Student: The target is an NAD(P)-binding protein from saccharomyceta, with this sequence: MSYSLKGRNILITGGSRGLGALVAERFGANGANIAINYITSEDQARKAASKIEVESKVKTVVIQGDVGSQEDCVRVVKAAIEKLGGLDVVISNAGWTKFAEFGDLHALSEDDWDKCWATNVKGNFHLFREALPTFNLNPEGGAFIITSSTAAISATGSSMAYSVTKAAGLHLMKTLAQTQGPKVRINAVLPGLLLTEWGQRFSPEQRVAYENRTVLKRVATLEDCADVFITLATNMSITGQLIPVDGGFIIR

The starting minibinder is: MSVVVELMDALNDIMEEDEVELFQYFYTNSDSKDQEKDVVYLLLEIAEEMGFDGVDSEDYLERIN

Tutor: The structures, and whether each change helps or hurts binding, are computed predictions that no measurement has confirmed.

Student: What happens with E17F and F26L, both in the binder's second helix?

Tutor: The pair is predicted to be severely damaging. Binder E17 forms a salt bridge with target K166 and hydrogen-bonds to Y162 and the G95 backbone. Phenylalanine can do none of this and simply rests against target G95, W96 and T97. The smaller L26 keeps target F202 and Q206 but loses R207. The lost polar bonds are a likely cause, though either mutation could contribute.

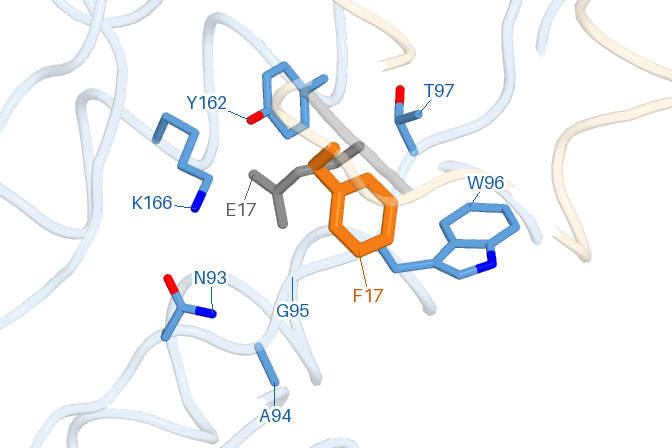
Binder mutation E17F is shown near target G95, Y162 and K166, with the old side chain gray, the new one orange and target residues blue. Here and below, any dashes link polar atoms that lie close in one sampled model; the description keeps to bonds found in a majority of the models.

Student: How about E16Q, E19D, Y27F and E49Q?

Tutor: These are predicted to be damaging. Neutral glutamines cost the binder its salt bridges from loop position 16 to target R17 and from third-helix position 49 to target R201. Binder D19 still pairs with R17 and adds a hydrogen bond to target T196, while F27 stays against target F99. Losing charge pairs may explain the decline.

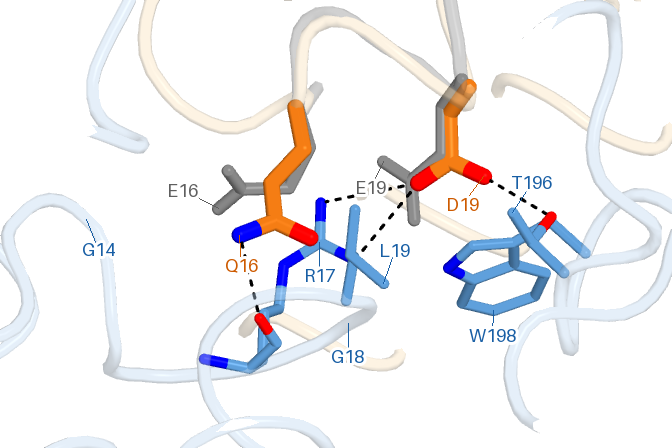
Binder mutations E19D and E16Q appear with target R17, T196 and W198.

Student: And V4Y and M8F in the first helix, with F23M in the second?

Tutor: The prediction is that they are tolerated, with no real change, so the starting design remains the running best. Binder Y4 has no lasting contact, F8 lies against target F99 as methionine did, and M23 still meets target W198 and F202. One hydrophobic side chain seems able to replace another here.

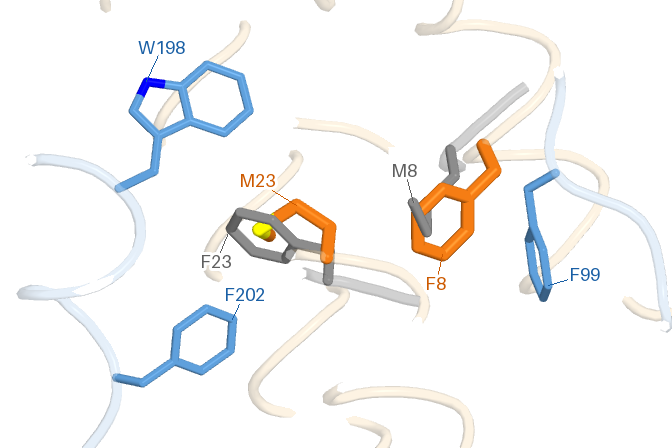
Binder mutations F23M and M8F appear with target F99, W198 and F202.

Student: What do E19L and F23H do?

Tutor: They are predicted to be highly damaging. The variant cannot be placed reliably on the target, so its contacts are unknown. Leucine cannot reproduce binder E19's salt bridge to target R17, and histidine is more polar than F23, which lies against target W198 and F202. Either change might unsettle the interface.

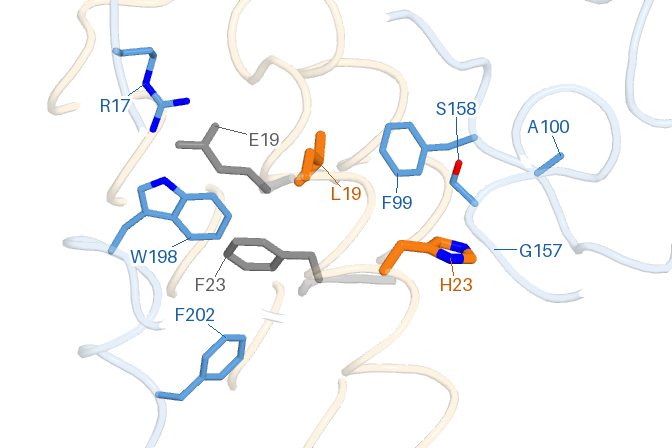
Binder mutations F23H and E19L appear with target R17, W198 and F202.

Student: What about T28R in the second helix and D38N in the third?

Tutor: This round is predicted to be advantageous, and both mutations enter the running best. Binder T28 only grazes target F99, whereas arginine lies along that ring and donates hydrogen bonds to the backbone of target A100 and G157. Binder N38 turns a faint contact with target Q206 into a hydrogen bond. Arginine's reach looks useful, but the two mutations share the credit.

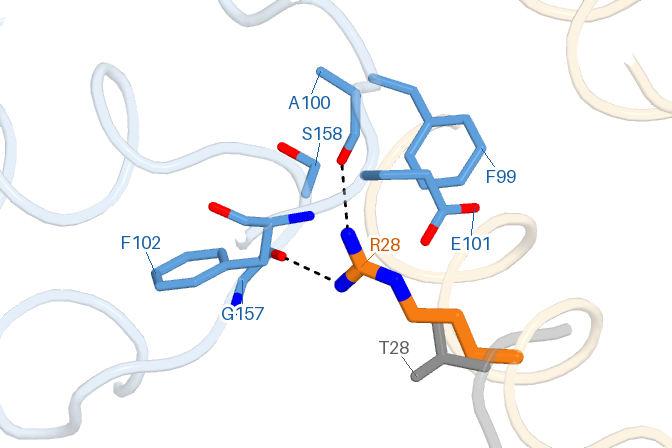
Binder mutation T28R appears with target F99, A100 and G157.

Student: Suppose two glutamates are shortened, with E17D and E45D.

Tutor: That is predicted to be tolerated, with no clear gain, and neither is kept. Binder D17 loses the hydrogen bond to the target's G95 backbone but preserves the bonds to Y162 and K166. In the third helix, D45 gives up its salt bridge to target R201, which suggests that this pairing is dispensable.

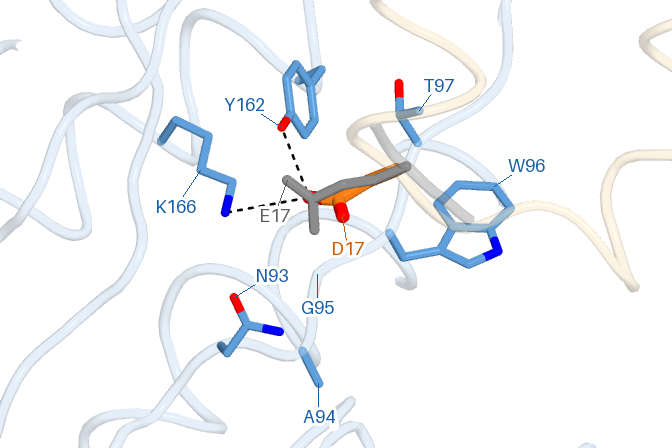
Binder mutation E17D appears with target G95, Y162 and K166.

Student: How do Y25I, Y27V and E45Q fare?

Tutor: Together they are predicted to be damaging. In the second helix, binder I25 still contacts target L193 and Y210 but has no hydroxyl to hydrogen-bond with R213. Binder V27 offers target F99 a smaller surface, and Q45 trades the salt bridge with target R201 for a hydrogen bond. Since that bridge seems dispensable, the lost tyrosines are the likelier cause.

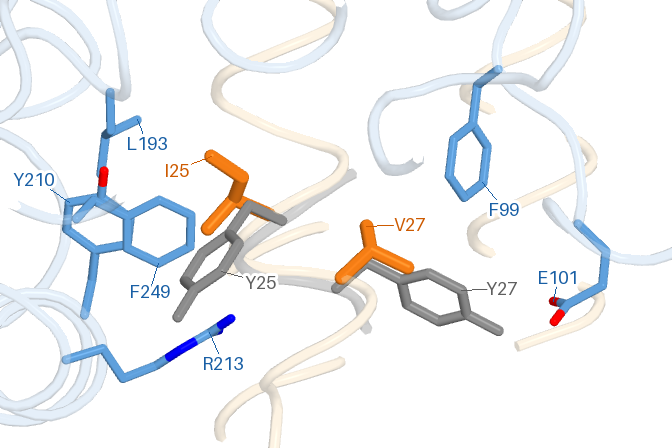
Binder mutations Y25I and Y27V appear with target F99, L193, Y210 and R213.

Student: And E17S, D18Y, L22Q and Y27F, all in the second helix?

Tutor: A damaging effect is predicted. Binder S17 keeps a hydrogen bond to target Y162 but loses the K166 salt bridge. Binder L22 nestles among target L193, W198, G199 and F202, and glutamine exchanges that packing for hydrogen bonds. Binder Y18 gains contacts with target L19, L194 and L222, and F27 stays on target F99. The new contacts apparently fail to repay the losses.

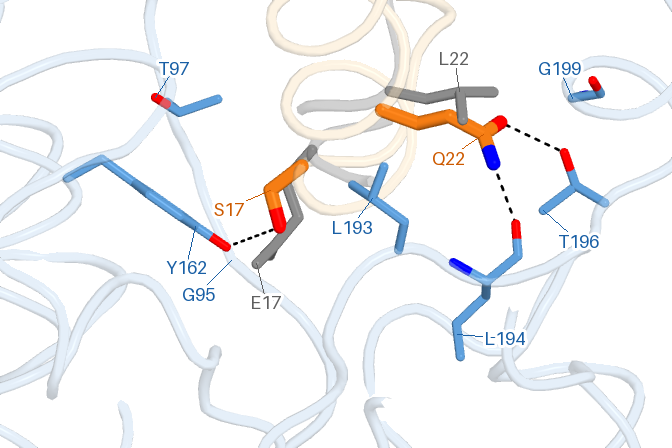
Binder mutations E17S and L22Q appear with target Y162, L193, T196 and G199.

Student: What if E19D comes with Q35N, V39Q and L42M?

Tutor: The set is predicted to be strongly damaging. Binder D19 keeps its salt bridge to target R17, but the three mutated third-helix positions have no stable target contact. Previously, binder Q35 touched target Q206, V39 brushed F202, and L42 leaned on R201 and F202. Binder D9 and N12 also lose bonds to target K98 and T97, so the disturbance seems widespread.

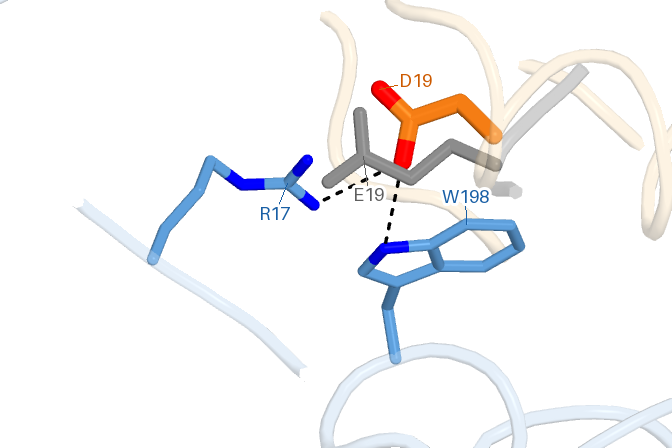
Binder mutation E19D appears with target R17 and W198.

Student: What is the outcome of D9E, E19D, R28L and E45K?

Tutor: They are predicted to be damaging. Binder E9 and D19 retain salt bridges to target K98 and R17. Binder L28 still touches target F99 but cannot hydrogen-bond to the A100 and G157 backbone, and K45 puts a positive charge near target R201. Both are plausible causes, although E19D, now in several unfavorable sets, cannot be cleared.

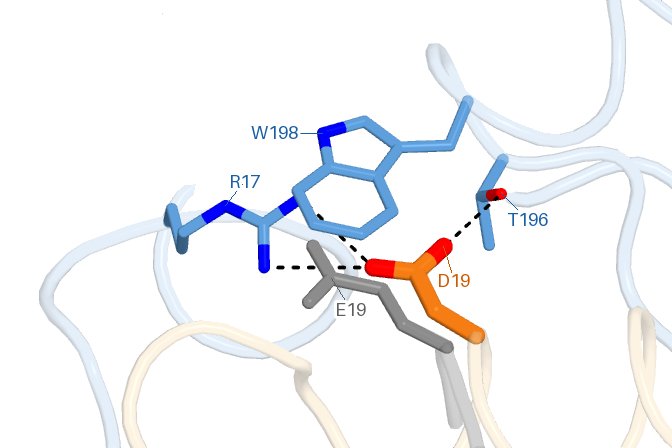
Binder mutation E19D appears with target R17, T196 and W198.

Student: How about M15V, V20K and L42A?

Tutor: The predictions class these as damaging. Binder loop position 15 hardly meets the target with either residue. In the second helix, K20 gains a hydrogen bond to the target's T97 backbone but loses valine's contact with F99. Binder A42 gives up leucine's packing against target R201 and F202. Reduced hydrophobic contact probably accounts for the result.

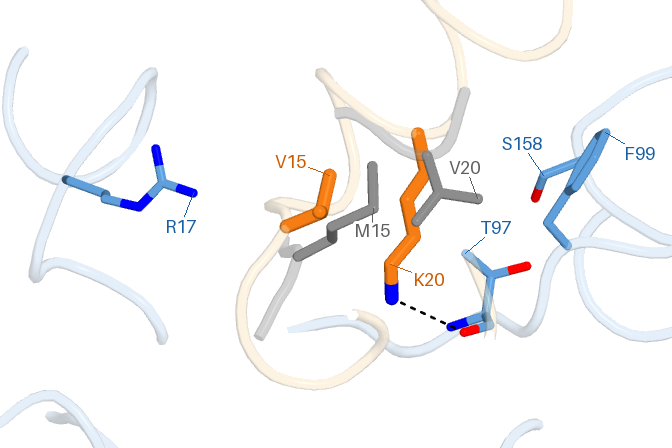
Binder mutations V20K and M15V appear with target R17, T97 and F99.

Student: And E17D with Q24A and I46L?

Tutor: This combination is predicted to be advantageous, and all three join the running best. Binder D17 again holds target Y162 and K166. Binder A24 keeps glutamine's contacts with target F99 and S158, and L46 stays against target W198 in the third helix's contact patch. Binder R28 adds a hydrogen bond to the target's S158 backbone, perhaps because alanine makes room one helical turn away. No mutation is isolated, though.

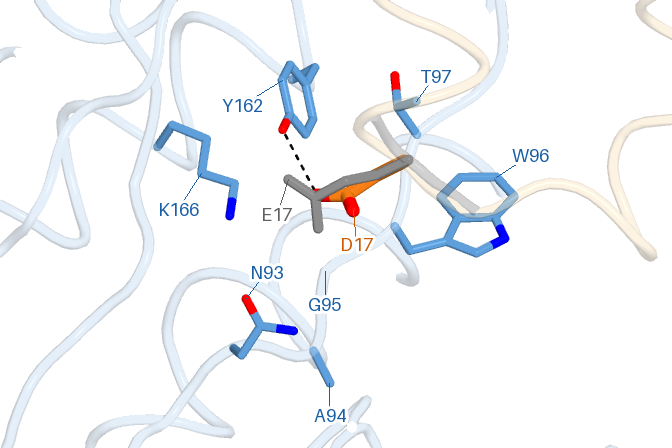
Binder mutation E17D appears with target G95, W96, T97, Y162 and K166.

Student: What about V5K, E45D, L46F and D59Y?

Tutor: They are predicted to be advantageous, and all four are carried forward. In the first helix, K5 replaces valine's packing against target F99 with a hydrogen bond to its backbone. Binder F46 presents an aromatic ring to target W198, and D45 touches W198 without pairing with R201. Position 59, in the fourth helix, stays clear of the target. The binder also loses the salt bridges from D9 and E16, so the contacts do not readily explain the gain.

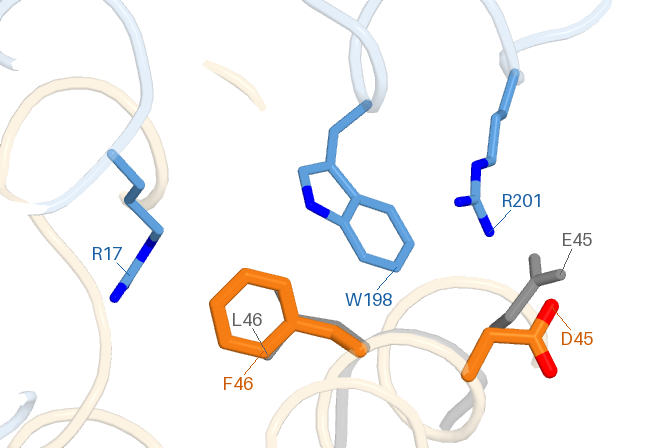
Binder mutations E45D and L46F appear with target R17, W198 and R201.

Student: What happens with E21K, L22E, F26M and Y27E in the second helix?

Tutor: The predicted effect is very damaging. The binder shifts position. Binder E21 had hydrogen-bonded to target S158, L22 and F26 had covered L193 and F202, and Y27 had rested on F99. Their replacements make faint contacts or none. Reversing one charge and adding others on a hydrophobic face probably makes the original fit unfavorable.

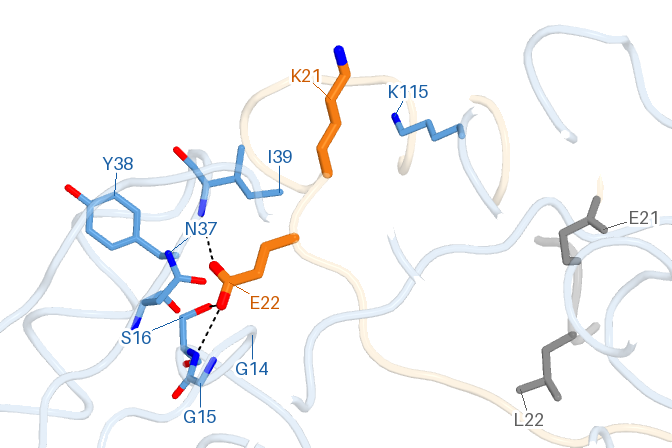
Binder mutations L22E and E21K appear near target G14, S16 and Y38, with the old binder overlaid on the variant's pose.

Student: And E21D, N38R and L42Y?

Tutor: These are predicted to be damaging, although most contacts survive. Binder D21 still hydrogen-bonds to target S158 but no longer lies against G157 and S158. Binder R38, like the asparagine, only skims the target, while Y42 keeps target R201 and F202 and adds a hydrogen bond to the R201 backbone. Aspartate may be too short for a snug fit, but the cause is uncertain.

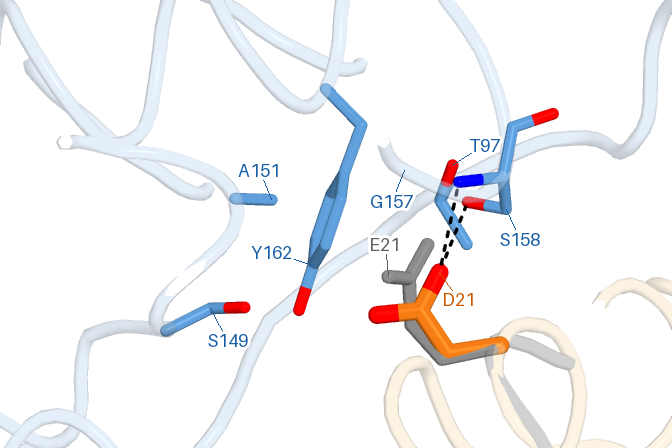
Binder mutation E21D appears with target G157, S158 and Y162.

Student: How do Y25I, R28N and F46E turn out?

Tutor: They are predicted to be heavily damaging. No dependable binding arrangement emerges, so only the old contacts offer clues. Binder Y25 hydrogen-bonded to target R213, R28 reached the backbone of target A100, G157 and S158, and F46 lay against target W198. Isoleucine lacks the hydroxyl, asparagine lacks the length, and glutamate puts a charge where a ring sat.

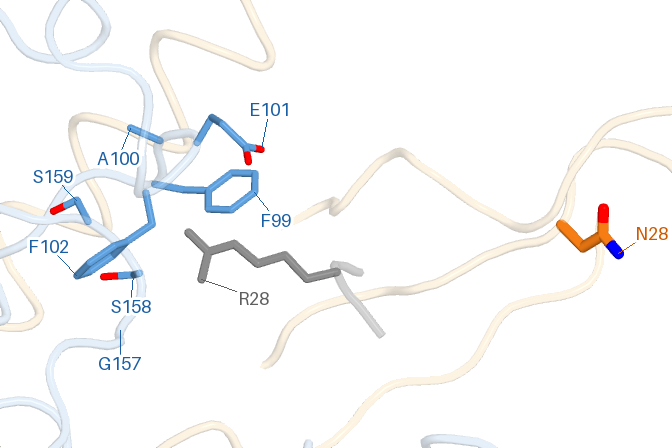
Binder mutation R28N appears with target A100, G157 and S158, with the variant overlaid on the earlier design's pose.

Student: What about E16Y, S30A, F46L and E62R?

Tutor: These are predicted to be tolerated, leaving the running best as it is. Binder Y16 keeps contact with target R17 and adds hydrogen bonds to target S16, with no net benefit. Binder L46 touches target W198 as phenylalanine does, suggesting that either suits the spot. Neither A30 in a loop nor R62 in the fourth helix engages the target.

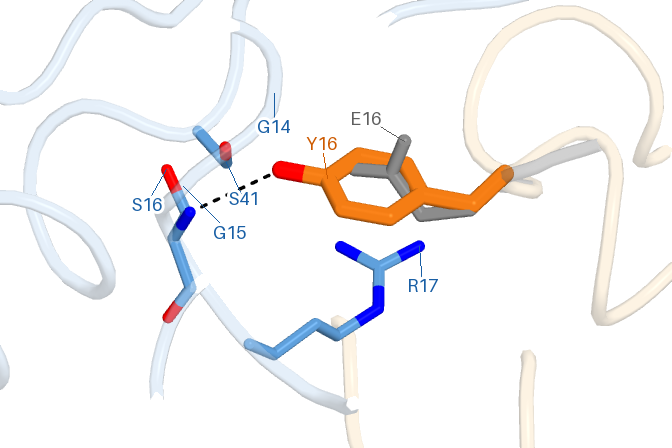
Binder mutation E16Y appears with target G14, S16 and R17.

Student: And M8F with E21H?

Tutor: The pair is predicted to be damaging. Binder F8 keeps methionine's contact with target F99, but H21 loses glutamate's hydrogen bonds to target S158 and its packing against Y162. Because M8F was part of a tolerated round, E21H is the more likely cause.

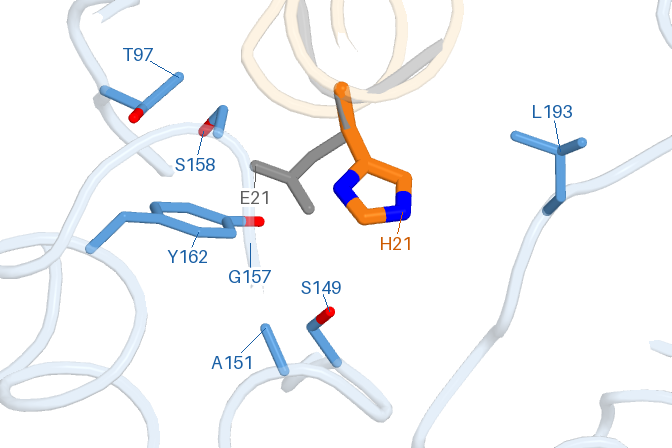
Binder mutation E21H appears with target G157, S158 and Y162.

Student: Which design is best overall?

Tutor: It carries V5K, E17D, Q24A, T28R, D38N, E45D, I46F and D59Y. It is predicted to bind far better than the starting design, with a confidently modelled interface.

Its sequence is: MSVVKELMDALNDIMEDDEVELFAYFYRNSDSKDQEKNVVYLLLDFAEEMGFDGVDSEYYLERIN

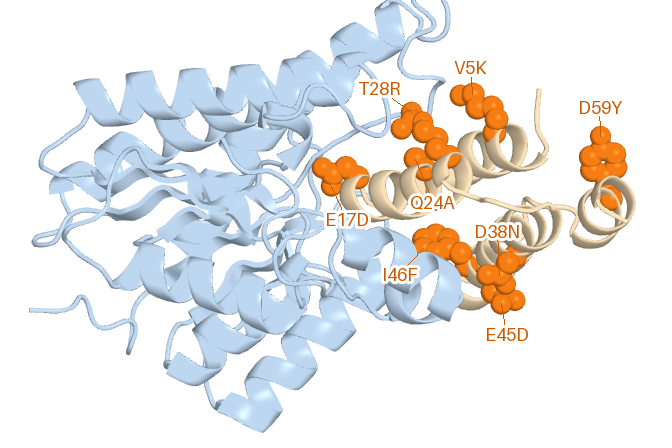
The whole final complex shows the target in pale blue and the binder in pale orange, with side chains that differ from the start as orange spheres.

Student: What does this target want from a binder?

Tutor: The predictions favor a second helix that combines polar anchors with hydrophobic packing, although the mutations came in groups and individual roles are inferred. The favored anchors are an acid at binder position 17 for target Y162 and K166, glutamate at 19 for R17, glutamate at 21 for S158, tyrosine at 25 for R213, and arginine at 28 for the backbone of A100, G157 and S158.

Hydrophobic side chains are favored at binder positions 8, 20 and 27 against target F99, and at 22, 23 and 26 around F202, with alanine fitting at 24. The third helix adds leucine at 42 against target F202, and leucine or phenylalanine at 46 against W198. Binder positions 16 and 45 seem able to do without their salt bridges.

The predictions argue against removing the acid at binder position 17, replacing E21, shortening R28, or putting polar or charged side chains at 20, 22, 23 or 46. Extra hydrogen bonds do not appear to compensate for lost hydrophobic contact.